Side Chains at the Interface of a Minibinder and a MobA/MobL Protein

One glutamate stood out on our target, a bacterial MobA/MobL family protein. Its backbone paired with a strand of a 78-residue minibinder, and both that strand and a binder helix reached for its side chain. Every structure and binding outcome here came from computer prediction, and none was measured.

The target sequence was: RKNSQLAREVELAIPRELAQDAARETVLNFVRENFVSRGMIADVAFHNLGGSNPHAHIMLSMRAITPDGFGEKVREWNDWTHAETWRGSWADHANRALA

The binder started as: LDWRIRDHADPDAEPDDPDDPPATDRRKAVRYVRNLFLAIYRKNGGRLPDREVLLPGPVRDPVEAALEAAEAEIRAAQ

Here is the predicted structure of the unmutated complex.
């Protein structure tokens, strides 16, 4: 179904060593850099901050959204190579926050 | 670091119509955003206090309207 995709969910673990405010900012900066800057809408839910398994669920639109309606579906957002880029970017954000 | 990616289909999506003019794309975009937020609410049991919605700068008005509509639907279903 080339036009039935609604959203992509990214689930990521947050290092327990991050304080709650640092954890929020690290995830939000990652989301802004990789997704929102490209025109995606992102919903970021934080779970168990300050607990034993802190993590985030990120729901992303699969199309760029503009004031006039949709942009085109961005095929590169579906590529596996983008998943590797996003994983690397998250690791970079997390490692800088832990430094 | 754990990492998972999942795709979510829109069960209420209308098929694309290649004859639609560009002006109808705004209505499709609003419906898409509304359905996105409904899916988020259903998956998470409603709007949670520890949640951030990040919007590209120029899309504020249609997304705000779609969010309000989705929230109203969830409240009506409770």
């Amino acid at each position: 179904r080339k036009n039935s995709q609604l959203a992509r969910e990214v689930e990521l673990a947050i290092p327990r060593e991050l304080a709650q405010d640092a954890a929020r900012e690290t995830v939000l900066n990652f989301v802004r850099e990789n997704f929102v800057s490209r025109g995606m809408i992102a919903d970021v839910a934080f779970h168990n901050l300050g607990g034993s398994n802190p993590h985030a669920h990120i729901m992303l639109s699969m199309r760029a959204i503009t004031p006039d309606g949709f942009g085109e579906k961005v095929r590169e957002w579906n590529d596996w190579t983008h998943a590797e880029t996003w994983r690397g970017s998250w690791a970079d954000h997390a490692n800088r926050a832990l430094a | 670091l754990d990492w998972r990616i999942r795709d979510h289909a829109d069960p209420d999506a209308e098929p694309d119509d290649p004859d639609d003019p560009p002006a109808t794309d705004r209505r499709k975009a609003v419906r898409y955003v509304r359905n996105l937020f409904l899916a988020i609410y259903r998956k998470n049991g409603g709007r949670l206090p520890d949640r951030e919605v990040l919007l590209p700068g120029p899309v504020r008005d249609p997304v705000e309207a779609a969010l309000e509509a989705a929230e109203a639907e969830i409240r009506a279903a409770q």

That glutamate was the target's E9. The binder's first strand ran alongside it, its second strand paired with the target from A42 to F46, and its first helix lay across the target's sheet. Each step was compared with the parent, meaning the best design up to that point.

We began with R4K, in the first strand, where the arginine shared a backbone hydrogen bond with the target's E11. Given this mutation, the model expected essentially unaltered binding, and the parent stayed. Lysine kept the bond, probably because backbone pairing asks little of the side chain.

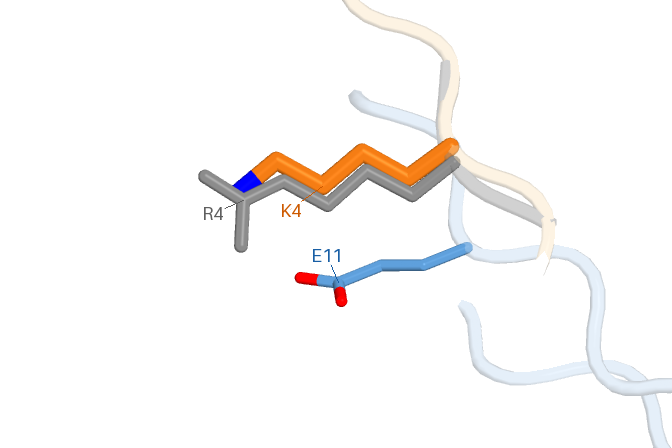
R4K beside the target's E11, with the old side chain gray, the new one orange and target residues blue. In every panel, a dashed line is a polar contact in that particular model; the text counts only contacts that most of the models share.

The second step was K43S, in the first helix, where the lysine lay against the target's E9 and formed a salt bridge with it. In simulations of the complex, the variant was predicted to bind more favorably, and it became the parent. Serine hydrogen-bonded to E9, and the binder's A39 and I40 gained contacts with the target's M59 and V44. A short polar side chain may have let the helix settle while still satisfying the glutamate.

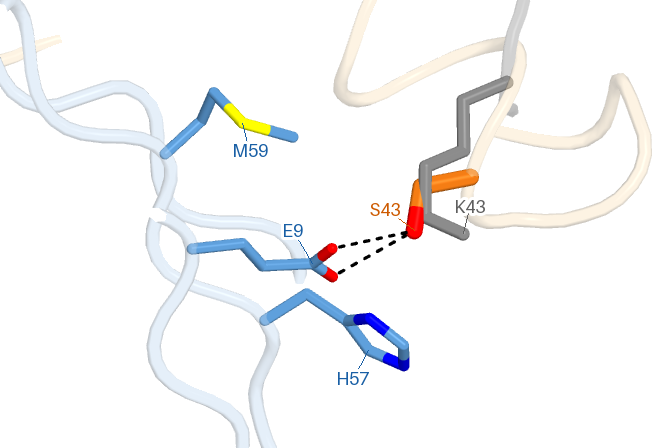
K43S with the target's E9, H57 and M59.

Next came L54Y, in the second strand. The leucine nestled against the target's L28, V31 and V36, and its backbone paired with A42. The mutation left the predicted hold far looser and was dropped. The model could not place this binder reliably, so its contacts were unknown, but tyrosine was plausibly too bulky and polar for that hydrophobic patch.

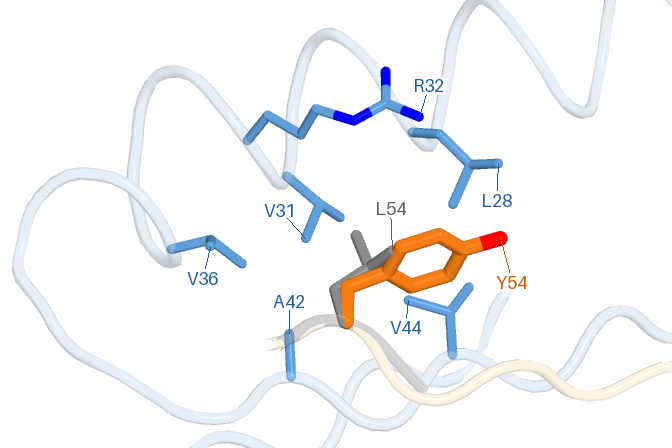
L54Y among the target's L28, V31, R32, V36, A42 and V44.

Step four was R4K/E52F. In this parent, R4 also formed a salt bridge with the target's E11, while E52, in the second strand, touched the target's L28 and paired with V44. Given both mutations, the model expected diminished binding, so neither was kept. Phenylalanine spread across the target's R24, L28 and F46, but lysine lost the salt bridge, and the binder's L36 and A39 lost packing. Those losses may have outweighed the gain, though neither mutation could be blamed alone.

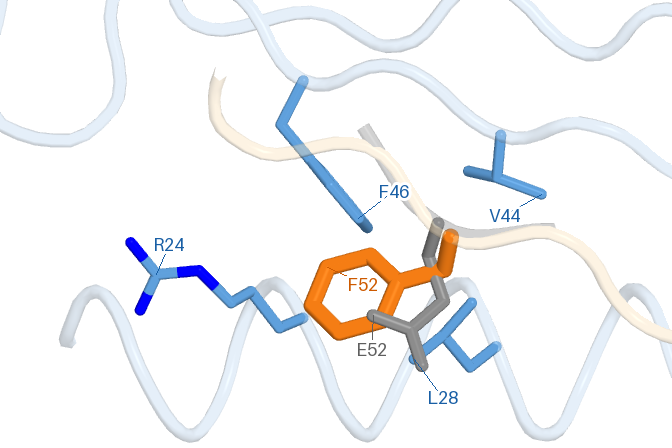
E52F with the target's R24, L28, V44 and F46.

S43M then replaced the helix serine that hydrogen-bonded to the target's E9. In simulation, this variant was predicted to bind less favorably than the parent and was set aside. Methionine touched the target's E9, H57 and M59, but the hydrogen bond vanished, as did some packing by the binder's L36. As with lysine, a long side chain seemed to suit this spot less well.

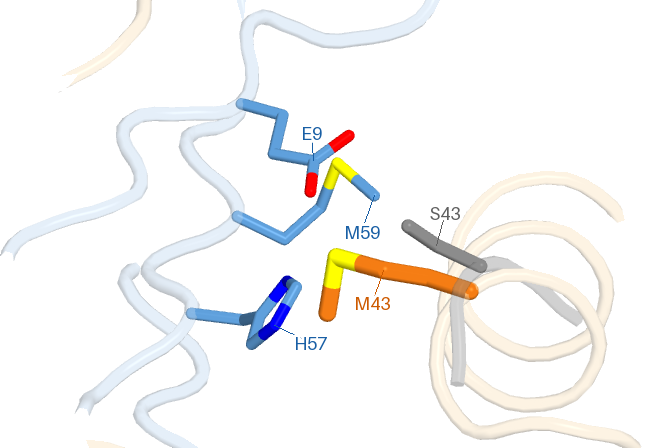
S43M with the target's E9, H57 and M59.

In R6V/F37I, the first-strand arginine had held the target's E9 through both backbone and charge, and the first-helix phenylalanine had grazed the target's I41 and D43. The pair left the modelled hold looser, and the parent stood. Valine kept only the backbone bond, while isoleucine just brushed D43. The missing salt bridge was a likely cost, but losing the ring could also have mattered.

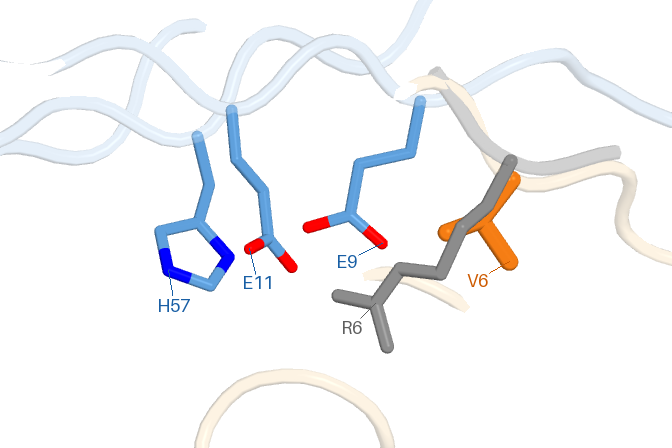
R6V near the target's E9, E11 and H57.

Step seven, R26K/N35Q, changed the first helix, where R26 skimmed the target's D68 and N35 rested on its L6. The model expected weaker binding, and the pair was discarded. Lysine found no lasting partner, and although glutamine still reached L6, the binder's D10 no longer packed there. Perhaps the longer amide disturbed its neighbors, but the two mutations were not tested separately.

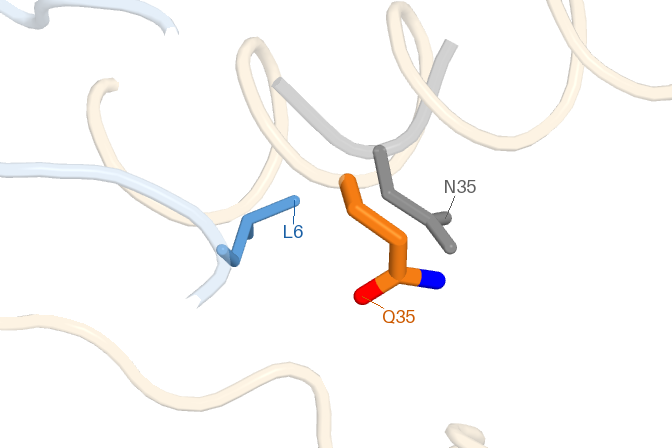
N35Q beside the target's L6.

D25Q/I40A also fell in that helix. D25 had no consistent contact, whereas I40 pressed on the target's D43, V44, A45, H57 and M59. The simulated variant was predicted to bind far more favorably and became the parent. Alanine touched only D43 and M59, glutamine brushed the target's D68 and G69, and the binder's Y32 gained a hydrogen bond to the target's R63 backbone and packing against I65. Less bulk may have seated the helix better, and removing a negative charge near D68 may have helped, so the credit belonged to the pair.

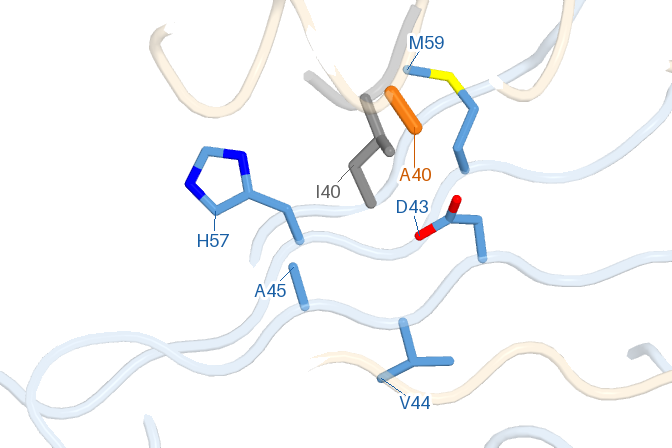
I40A facing the target's D43, V44, A45, H57 and M59.

Then came W3F, in the first strand, where tryptophan lay among the target's V10, L12, F30, W86, R87 and W90. It left the predicted hold about as it was, and tryptophan stayed. Phenylalanine reached the same residues and added a backbone hydrogen bond to R87, suggesting that either aromatic ring could serve this pocket.

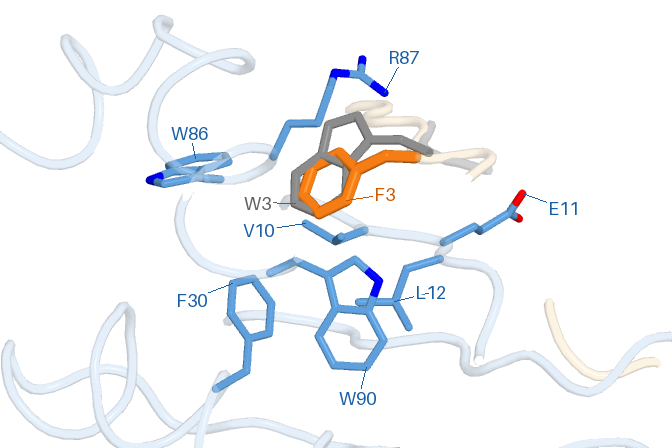
W3F among the target's V10, L12, F30, W86, R87 and W90.

Step ten, W3F/A9E, combined that pocket mutation with one farther along the strand, at an alanine in faint contact with the target's S4 and L6. The expected binding was about the same, so the parent remained. Phenylalanine behaved as before, and glutamate hydrogen-bonded to S4, a bond that perhaps offered little over those it could make with water.

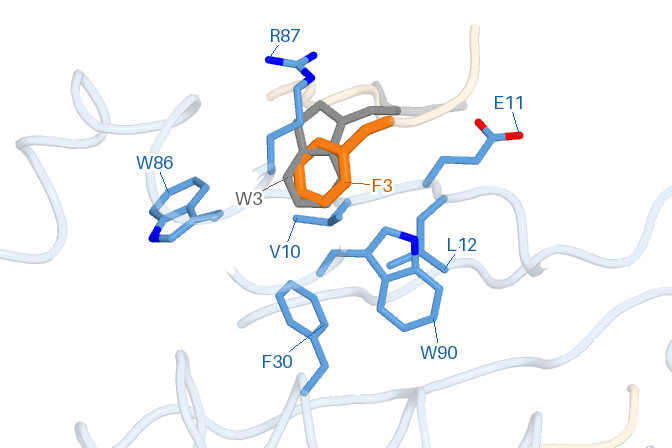
W3F, as part of W3F/A9E, with the target's V10, L12, F30, W86, R87 and W90.

R6D/D10E changed the arginine bridging to the target's E9 and a loop aspartate that paired with the target's S4 and leaned on S4 and L6. In simulation the variant was expected to bind less favorably, and it was not retained. Both backbone bonds survived, but the new aspartate put a negative charge close to E9, and the new glutamate lost the packing on S4. Repulsion was a reasonable explanation, though D10E may have contributed.

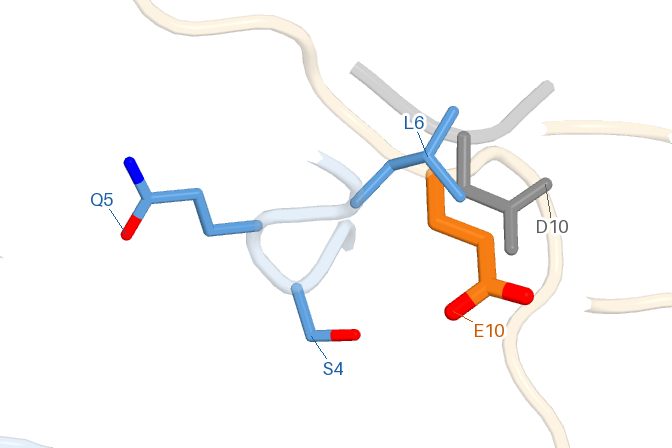
D10E with the target's S4, Q5 and L6.

V33L lengthened a first-helix side chain that sat against the target's I41 and I65. It left the computed hold tighter and was carried forward. Leucine touched the same isoleucines, while the binder's L36 and L55 lost contact with I41. It may have filled the space more snugly, but the contacts alone did not explain the gain.

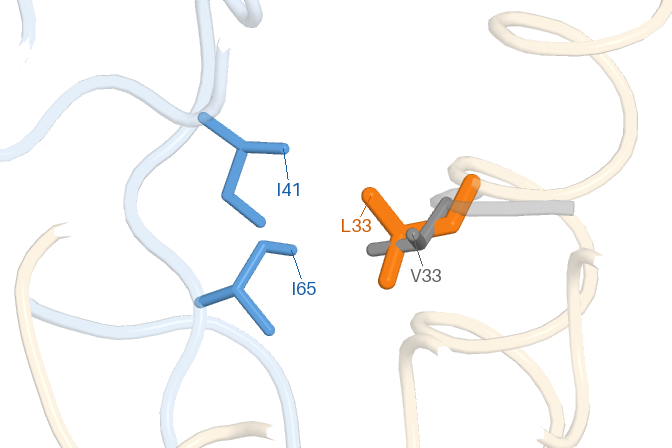
V33L against the target's I41 and I65.

Step thirteen was P15D, at a loop proline that only grazed the target's R1 and K2. Given this mutation, the model expected little change in binding, and proline stayed. Aspartate hydrogen-bonded to the backbone of K2, possibly too near the target's flexible end to add much.

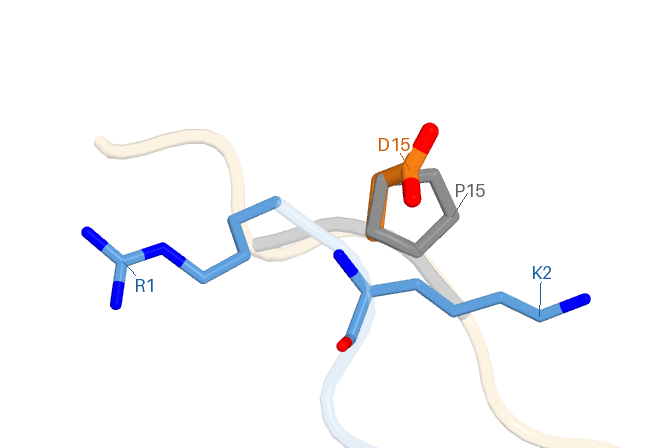
P15D near the target's R1 and K2.

L48F altered a loop leucine with no persistent target contact. The simulated variant was predicted to bind about as favorably as the parent, which was kept. Phenylalanine found no steady partner either, so its larger surface presumably went unused.

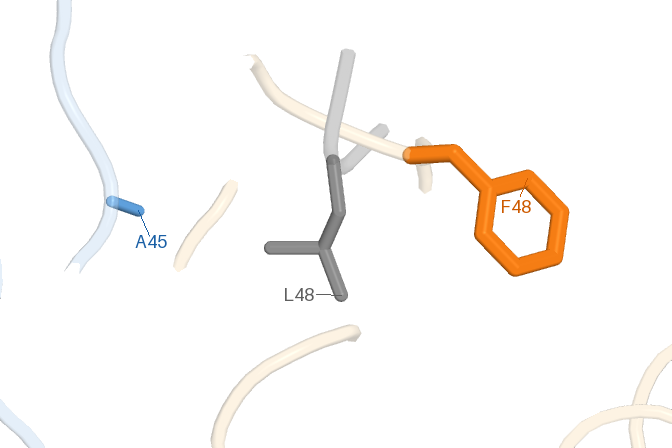
L48F with the target's A45.

F37H replaced the first-helix phenylalanine, which by now rested on the target's D43. It left the predicted hold far looser and was rejected. Histidine did hydrogen-bond to D43, and the binder's A13 lost contact with the target's S4, but these changes hardly explained so large a drop. The hydrophobic ring may have supported the binder's own fold.

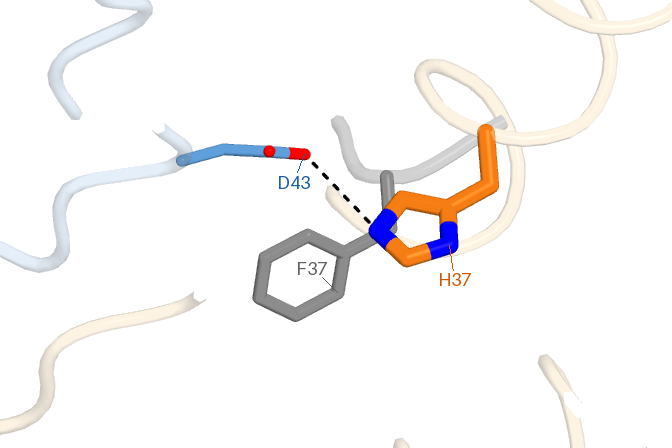
F37H beside the target's D43, with the old binder laid onto the new pose.

P58I changed a loop proline lying just within reach of the target's P67. The model expected diminished binding, and the parent stood. Isoleucine touched P67 just as lightly, while the binder's L55 regained the target's I41 and the binder's R26 slipped off the target's D68. The contacts gave no clear cause, though proline's rigidity may have shaped the loop.

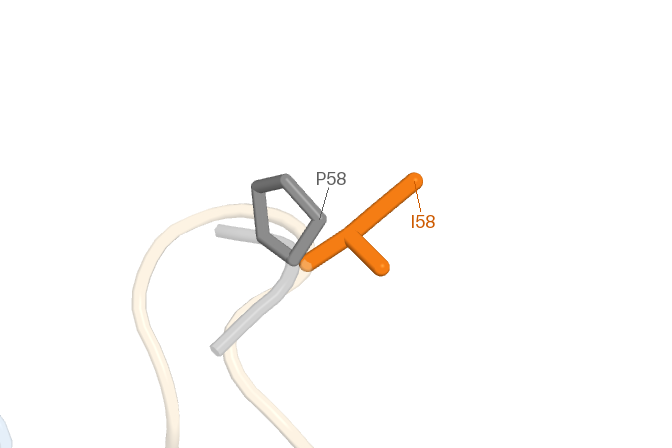
P58I, with no target residue close enough to be drawn.

The best design overall came from step twelve. It carried D25Q/V33L/I40A/K43S and was predicted to bind far better than the start, with a confidently modelled interface.

Its sequence was: LDWRIRDHADPDAEPDDPDDPPATQRRKAVRYLRNLFLAAYRSNGGRLPDREVLLPGPVRDPVEAALEAAEAEIRAAQ

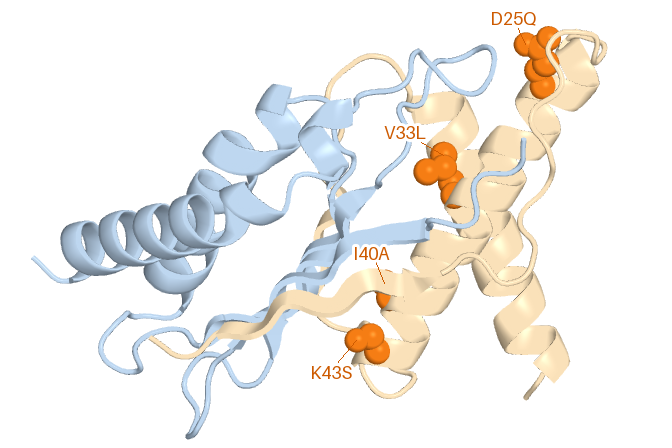
The whole final complex, with the target pale blue, the binder pale orange and side chains that differ from the start as orange spheres.

So what did this target want? The predictions favored a binder that paired backbones with both target strands and anchored them with hydrophobic side chains: tryptophan or phenylalanine at binder position 3, and leucine at 54. Around the target's E9, they favored a small polar serine at binder position 43 and, judging only from paired mutations, arginine at 6. Along the binder's first helix, where Y32 supplied packing and hydrogen bonds, they favored leucine at 33, phenylalanine at 37, and alanine at 40 together with glutamine at 25.

The predictions argued most strongly against tyrosine at binder position 54 and histidine at 37. They also disfavored long side chains at 43, isoleucine for the proline at 58 and, less certainly, an acid at 6 facing the target's E9. In these models, a new hydrogen bond or a larger contact surface did not by itself improve predicted binding.